The target is a bacterial carbonic anhydrase, an enzyme that interconverts carbon dioxide and bicarbonate; the chain shown may be one domain of it. No laboratory measurement of binding stands behind this account: the structures are models, and every effect is a prediction.

Target sequence: MKDIERFIAGFRRFREDYFGSEYSPFEHLKQGQSPKTMIIGCSDSRVDPAILTDCAPGDIFTVRNVANLVPPFEENGGLHGVSAALEFAVCHLGVEHIIVLGHSQCGGINALMKGTCGCKGGGFISRWMSIATPARERVLAELPEKDTALQQRAAEQAAILLSLENLHSFPWIDERVVRGELTLHGWYFDISAGELLEYRSETGLFEKVSK

The site combines helices, strands and loops. Ala135, Val139, Ala154, Ala158, Leu161 and Leu162 offer nonpolar surface on the helices, and Tyr199, Leu205 and Phe206 add more on the strands. Charged residues lie among and around them, including Arg138, Glu142, Glu165, Asp174 and Arg179. The binder is a 64-residue minibinder whose two helices both touch this surface. Its starting sequence is the first baseline.

Starting binder sequence: RRYDEIREEIYERRYERFERIIRQLRPDAKTNPNDDDELRLFLVRFFMWLLRKYRRRLRRRRRR

The first step makes two mutations in the binder, arginine 7 to lysine on helix 1 and arginine 61 to lysine on helix 2. Together they are predicted to diminish binding, so the baseline stays. Arg7 pairs with the target's Asp174 and rests on Val178; Lys7 keeps the charge pair but loses the packing. Arg61 only grazes Asp174, and Lys61 has no steady contact. Tyr3 and Arg57 also lose light contacts, with Arg179 and Ser169. The sum of these small losses may explain the fall, but neither mutation is isolated.

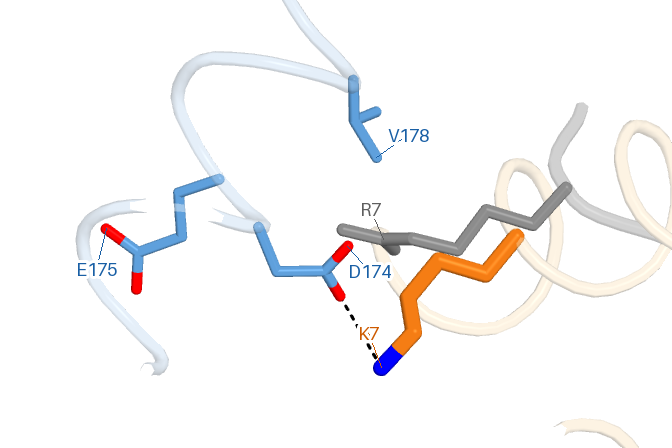
Close-up of arginine 7 to lysine, with the old side chain gray, the new one orange and the target's Asp174, Glu175 and Val178 blue. Throughout, dashed lines are the polar contacts of just the one model drawn; the text counts only contacts that most of the models share.

The next step changes helix 2 with glutamate 38 to tyrosine and lysine 53 to arginine. Predicted affinity rises, and this pair becomes the new baseline. Glu38 lies against the target's Pro144 and Leu150; Tyr38 keeps only Leu150. Lys53 scarcely reaches Leu162 and Glu165, whereas Arg53 forms a salt bridge with Glu165 and a hydrogen bond with Asn166. That new charge pairing is a plausible source of the gain, though the two mutations are not separated.

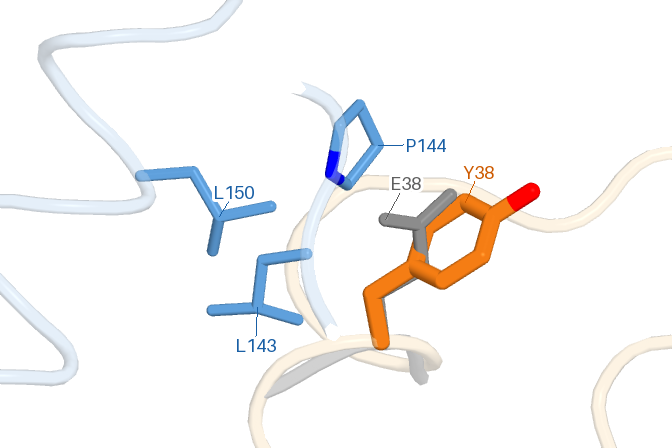
Close-up of glutamate 38 to tyrosine, near the target's Leu143, Pro144 and Leu150.

Three helix 2 mutations follow: tryptophan 49 to tyrosine, tyrosine 54 to arginine and arginine 61 to tryptophan. The set is predicted to be damaging, and the baseline is kept. Tyr49 holds Arg138 but drops Pro134. Tyr54 packs on His168 and Asp174 and hydrogen-bonds to Asp174; Arg54 turns instead to Glu165 and His168. Meanwhile Arg53 loses Glu165 and Asn166, and Trp61 gives up a salt bridge with Asp174. Charge pairing seems to be traded away faster than it is gained.

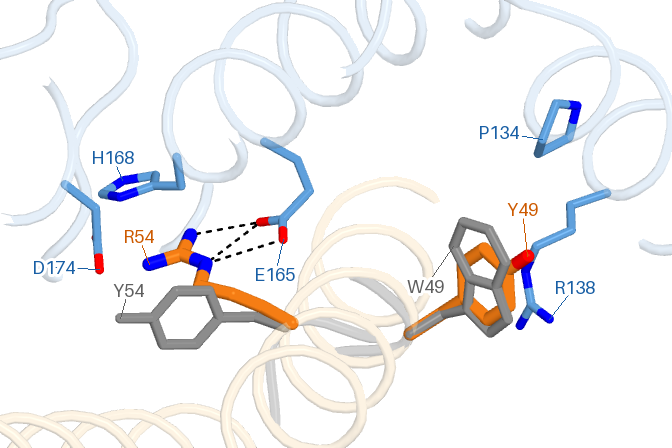
Close-up of tyrosine 54 to arginine and tryptophan 49 to tyrosine, with the target's Pro134, Arg138, Glu165, His168 and Asp174.

Now only tryptophan 49 to tyrosine and arginine 61 to tryptophan are made. The pair is predicted to be tolerated, with no clear change, and the baseline stands. Tyr49 keeps both Pro134 and Arg138. Trp61 loses its salt bridge but packs on Ser169, Pro171 and Asp174, so aromatic surface may make up for the missing charge. The previous step differs only by also carrying arginine 54, which points to that residue as the costly one in this combination.

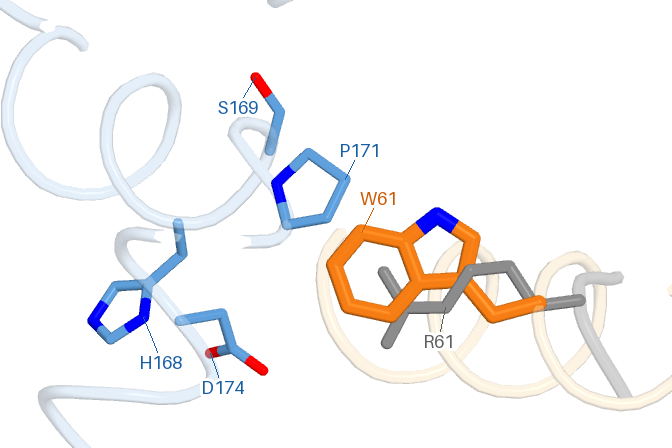
Close-up of arginine 61 to tryptophan, beside the target's His168, Ser169, Pro171 and Asp174.

Another step joins tyrosine 3 to asparagine on helix 1 with leucine 43 to arginine and arginine 57 to lysine on helix 2. Predicted affinity falls sharply, and the baseline is unchanged. Tyr3 covers Val178 and Arg179, while Asn3 touches nothing steadily. Lys57 likewise loses Arg57's salt bridge with Glu165 and its contact with Ser169. Arg43 still reaches Gln157 and adds Phe206. The lost contacts at positions 3 and 57 may account for much of the fall, but the share of each is unknown.

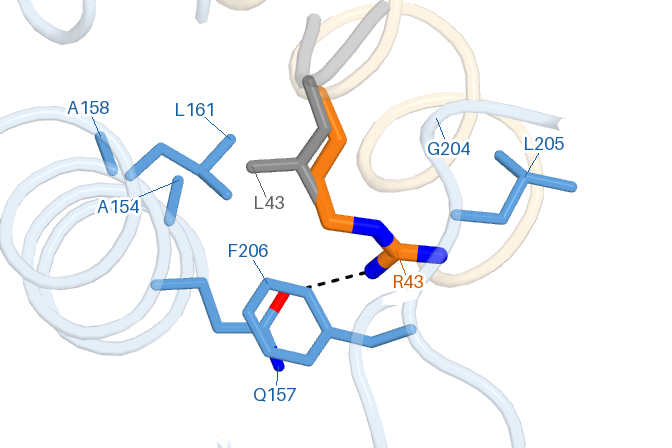
Close-up of leucine 43 to arginine, among the target's Ala154, Gln157, Ala158, Leu161, Gly204, Leu205 and Phe206.

On helix 2, leucine 39 to isoleucine, phenylalanine 42 to tryptophan and leucine 50 to arginine are tried together. They are predicted to be severely damaging, and the baseline remains. Ile39 exchanges Ala154 for Leu150 while keeping Arg153. Trp42 retains all of Phe42's contacts and adds a hydrogen bond to Glu142. Arg50 gains a salt bridge with Glu165 but leaves Leu161. Placing a charge beside nonpolar surface could be part of the cost; the contacts alone do not explain so large a drop.

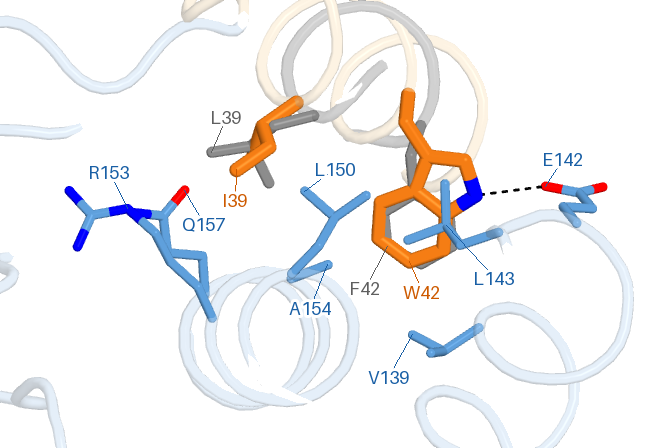
Close-up of phenylalanine 42 to tryptophan and leucine 39 to isoleucine, with the target's Val139, Glu142, Leu143, Leu150, Arg153, Ala154 and Gln157.

Tryptophan 49 to tyrosine and tyrosine 54 to arginine return, now with arginine 57 to tryptophan. The combination is predicted to diminish binding, so it is not carried forward. Tyr49 keeps its neighbors, and Arg54 again pairs with Glu165 as Arg53 releases it. Arg57 had bridged to Glu165 and packed on Ser169; Trp57 finds no steady partner. A neutral ring cannot replace that charge pair, which may contribute to the loss.

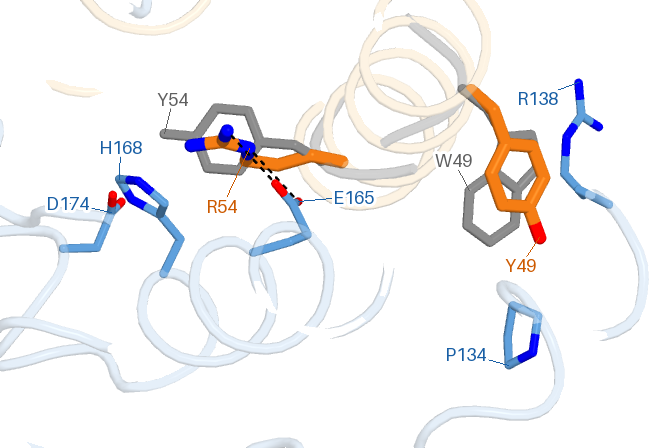
Close-up of tyrosine 54 to arginine and tryptophan 49 to tyrosine, with the target's Pro134, Arg138, Glu165, His168 and Asp174.

The following step takes arginine 7 to asparagine and arginine 17 to glutamine on helix 1, plus leucine 43 to valine on helix 2. Predicted affinity falls, and the baseline holds. Asn7 swaps a salt bridge with Asp174 for a hydrogen bond and leaves Val178. Gln17 actually improves its hold on Glu202, bonding to that residue's backbone. Val43 moves from Gln157 to Phe206. Valine's smaller side chain may fill this area less well, but no single mutation can be blamed.

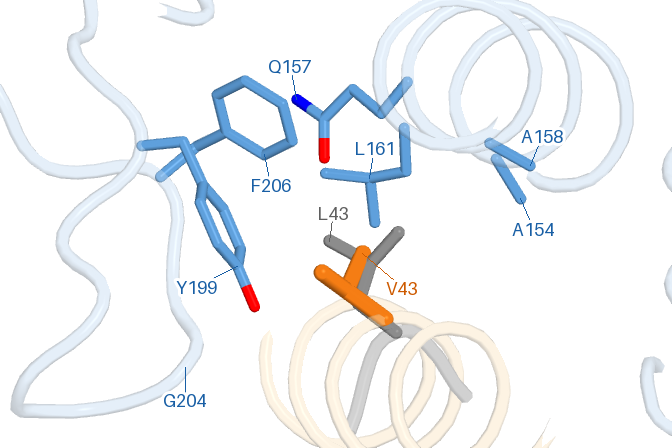
Close-up of leucine 43 to valine, near the target's Ala154, Gln157, Ala158, Leu161, Tyr199, Gly204 and Phe206.

Tyrosine 54 to arginine is next paired with arginine 61 to tryptophan alone. This too is predicted to be damaging, and the baseline stays put. Arg54 gains a salt bridge with Glu165 and keeps His168, but Asp174 is lost from both positions, and Arg53 lets go of Glu165 and Asn166. Trp61 has no steady contact here. The likely reading is that the new charge pair replaces others without adding to them.

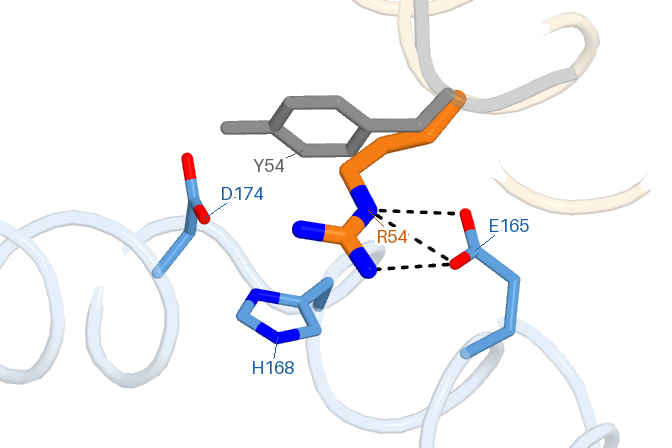
Close-up of tyrosine 54 to arginine, with the target's Glu165, His168 and Asp174.

Three helix 2 side chains are then replaced: leucine 39 to alanine, leucine 50 to alanine and arginine 53 to methionine. The set is predicted to diminish binding greatly, leaving the baseline as before. Ala39 loses Arg153 and Ala154, Ala50 keeps only Glu165 of its three neighbors, and Met53 makes no steady contact where Arg53 had bonded to Glu165 and Asn166. Losing nonpolar cover and a charge pair together is a reasonable explanation, though not one that ranks the three.

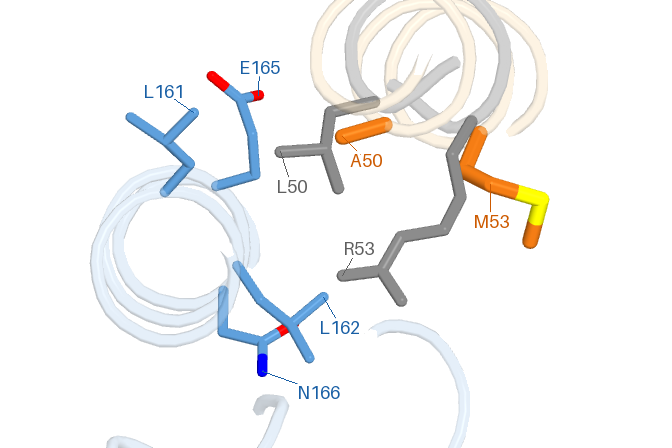
Close-up of leucine 50 to alanine and arginine 53 to methionine, with the target's Leu161, Leu162, Glu165 and Asn166.

Leucine 50 to tyrosine and tyrosine 54 to glutamine come as a pair. They are predicted to be neutral, and the baseline is retained. Tyr50 leaves Leu161 but reaches Pro134 and hydrogen-bonds to Asn166. Gln54 abandons His168 and Asp174 for Glu165, while Tyr3 on helix 1 picks up a hydrogen bond to Asp174. New polar contacts may roughly balance the lost ones.

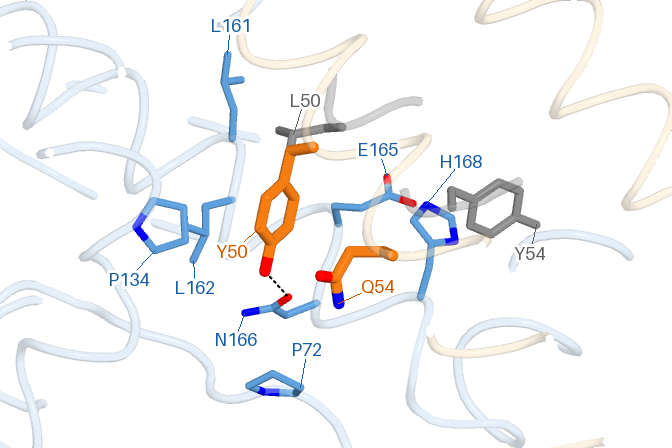
Close-up of leucine 50 to tyrosine and tyrosine 54 to glutamine, with the target's Pro72, Pro134, Leu161, Leu162, Glu165, Asn166 and His168.

Phenylalanine 42 to tryptophan reappears, this time with arginine 17 to glutamate on helix 1. Binding is predicted to weaken, and the baseline does not move. Trp42 keeps most of its packing and hydrogen-bonds to Glu142, so its contacts give little reason for a loss. Glu17 sits at the edge of Ser201 and Glu202, where its negative charge may be unwelcome beside the target's own.

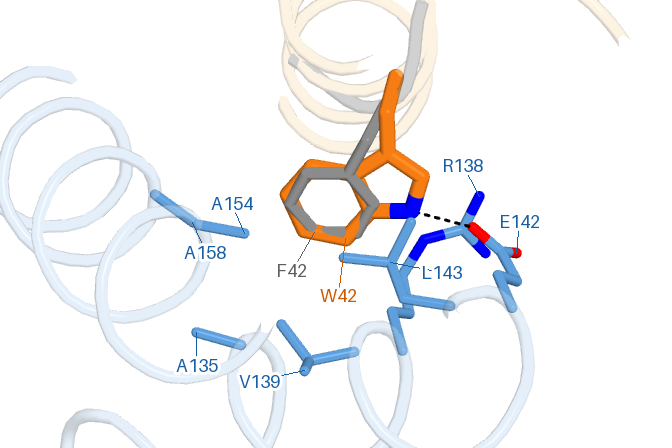
Close-up of phenylalanine 42 to tryptophan, among the target's Ala135, Arg138, Val139, Glu142, Leu143, Ala154 and Ala158.

This step combines isoleucine 22 to glutamate on helix 1 with leucine 39 to phenylalanine and tyrosine 54 to arginine on helix 2. It is predicted to be advantageous, and all three mutations enter the baseline. Residue 22 has no steady target contact before or after. Phe39 keeps Arg153 and Ala154 and adds Leu150 and Gln157, while Leu43 gains Leu161, Leu205 and Phe206. Arg54 bridges to Glu165, but Arg53 and Arg61 lose their salt bridges. The broader aromatic surface at 39 may outweigh those losses.

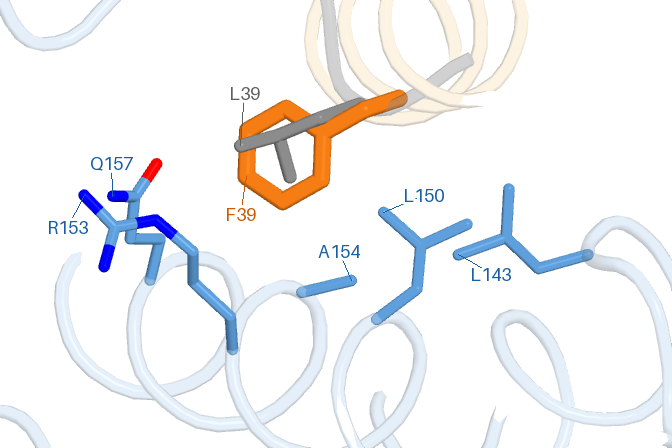
Close-up of leucine 39 to phenylalanine, with the target's Leu143, Leu150, Arg153, Ala154 and Gln157.

From this new baseline, isoleucine 6 to leucine and arginine 7 to alanine alter helix 1, and phenylalanine 47 to lysine alters helix 2. The trio is predicted to boost binding and is carried forward. Leu6 stays on Val178. Ala7 gives up the salt bridge with Asp174, but Tyr3 now hydrogen-bonds to that residue, which may soften the loss. Lys47 leaves Leu161 yet still packs on Tyr199. Which mutation brings the gain is not resolved.

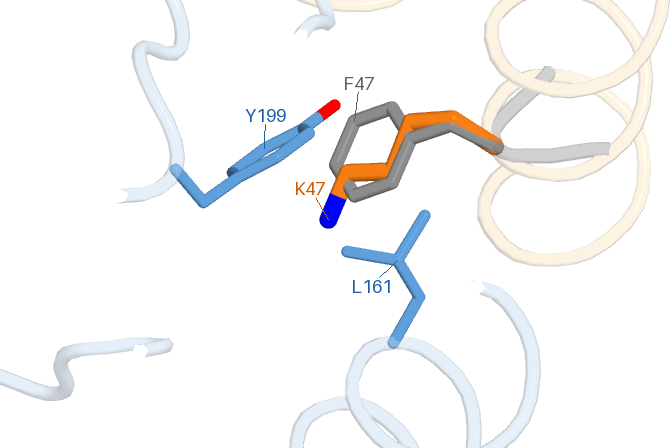
Close-up of phenylalanine 47 to lysine, beside the target's Leu161 and Tyr199.

Arginine 2 to serine, in the loop before helix 1, is combined with arginine 57 to tryptophan and arginine 61 to tryptophan. Predicted affinity falls, and the baseline is kept. Residue 2 has no steady contact either way. Trp57 stays near Ser169 but loses the salt bridge with Glu165; Trp61 trades a hydrogen bond to the backbone of Ser169 for packing on Pro171. Removing positive charge near an acidic residue may be what hurts.

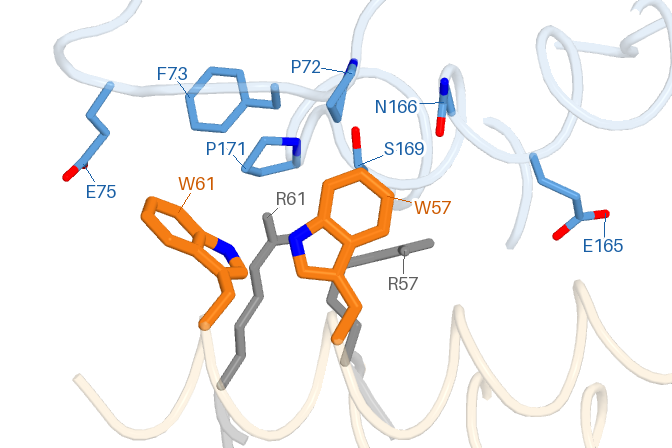
Close-up of arginine 57 to tryptophan and arginine 61 to tryptophan, with the target's Pro72, Phe73, Glu75, Glu165, Asn166, Ser169 and Pro171.

Next come arginine 1 to serine, leucine 43 to tryptophan and arginine 61 to proline. Together they are predicted to be heavily damaging, and the baseline survives. The model does not settle on a reliable placement for the new residues, so their contacts cannot be read. What is at stake is clearer: Leu43 packs on Gln157, Leu161, Leu205 and Phe206, and Arg61 bonds to the backbone of Ser169. Proline commonly disrupts helices, which may contribute.

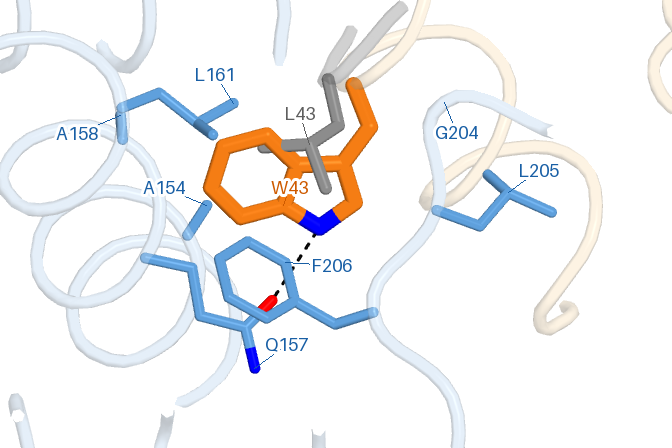
Close-up of leucine 43 to tryptophan, among the target's Ala154, Gln157, Ala158, Leu161, Gly204, Leu205 and Phe206.

Tyrosine 11 to phenylalanine on helix 1 is joined by arginine 40 to histidine and leucine 50 to glycine on helix 2. The predicted effect is neutral, and the baseline is not replaced. Residue 11 has no steady target contact. His40 keeps Leu205 and adds a hydrogen bond to the backbone of Thr203. Gly50 loses nearly all of Leu50's packing, but Lys47 now bridges to Glu165. These polar gains may offset the missing side chain.

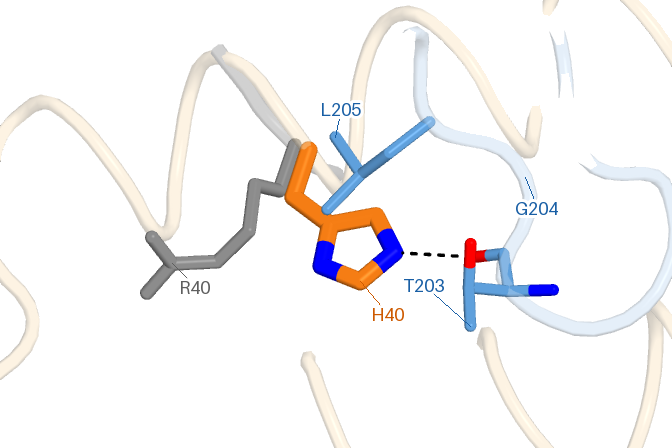
Close-up of arginine 40 to histidine, with the target's Thr203, Gly204 and Leu205.

The best design overall is therefore the baseline set by the step that introduced leucine 6, alanine 7 and lysine 47. It also carries tyrosine 38, arginine 53, glutamate 22, phenylalanine 39 and arginine 54, and is predicted to bind far better than the starting design.

Final binder sequence: RRYDELAEEIYERRYERFERIERQLRPDAKTNPNDDDYFRLFLVRFKMWLLRRRRRRLRRRRRR

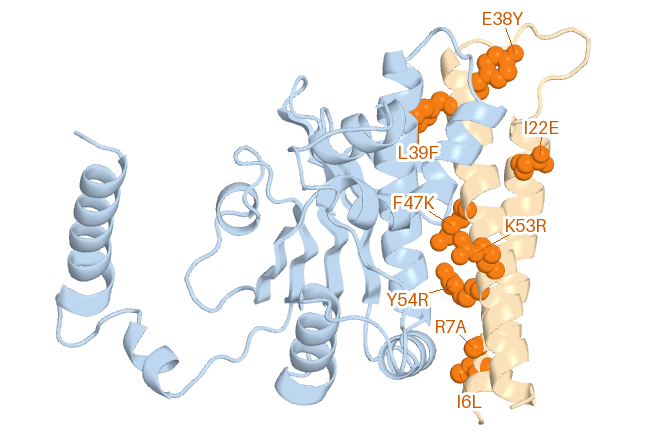
The whole final complex, with the target pale blue, the binder pale orange and the side chains that differ from the start shown as orange spheres.

For this target, the predictions favor a second helix with a nonpolar face and positively charged residues toward Glu165. At position 39, phenylalanine appears in a gain, while isoleucine and alanine appear only in large losses. Phenylalanine at 42 and leucine at 43 look best left alone: tryptophan at 42, and arginine, valine or tryptophan at 43, all accompany losses. Arginine suits 57, where lysine and tryptophan fare poorly in combination, and probably 53, facing Glu165 and Asn166.

Other positions are more forgiving or depend on context. Position 50 accepts tyrosine or glycine in neutral combinations, and 49 accepts tyrosine in one. Arginine 54 accompanies losses until it arrives with phenylalanine 39. Tryptophan at 61 is tolerated once but otherwise appears in losses, and proline there accompanies a large one. On helix 1, tyrosine at 3 is worth keeping for Val178 and Asp174, while 7 can be alanine in the best design.

The predictions advise against stripping several contacts at once, putting negative charge near Glu202, or counting a new salt bridge as a gain when a neighboring arginine loses its own. Because most mutations were tested in groups, these are preferences to test, not settled rules.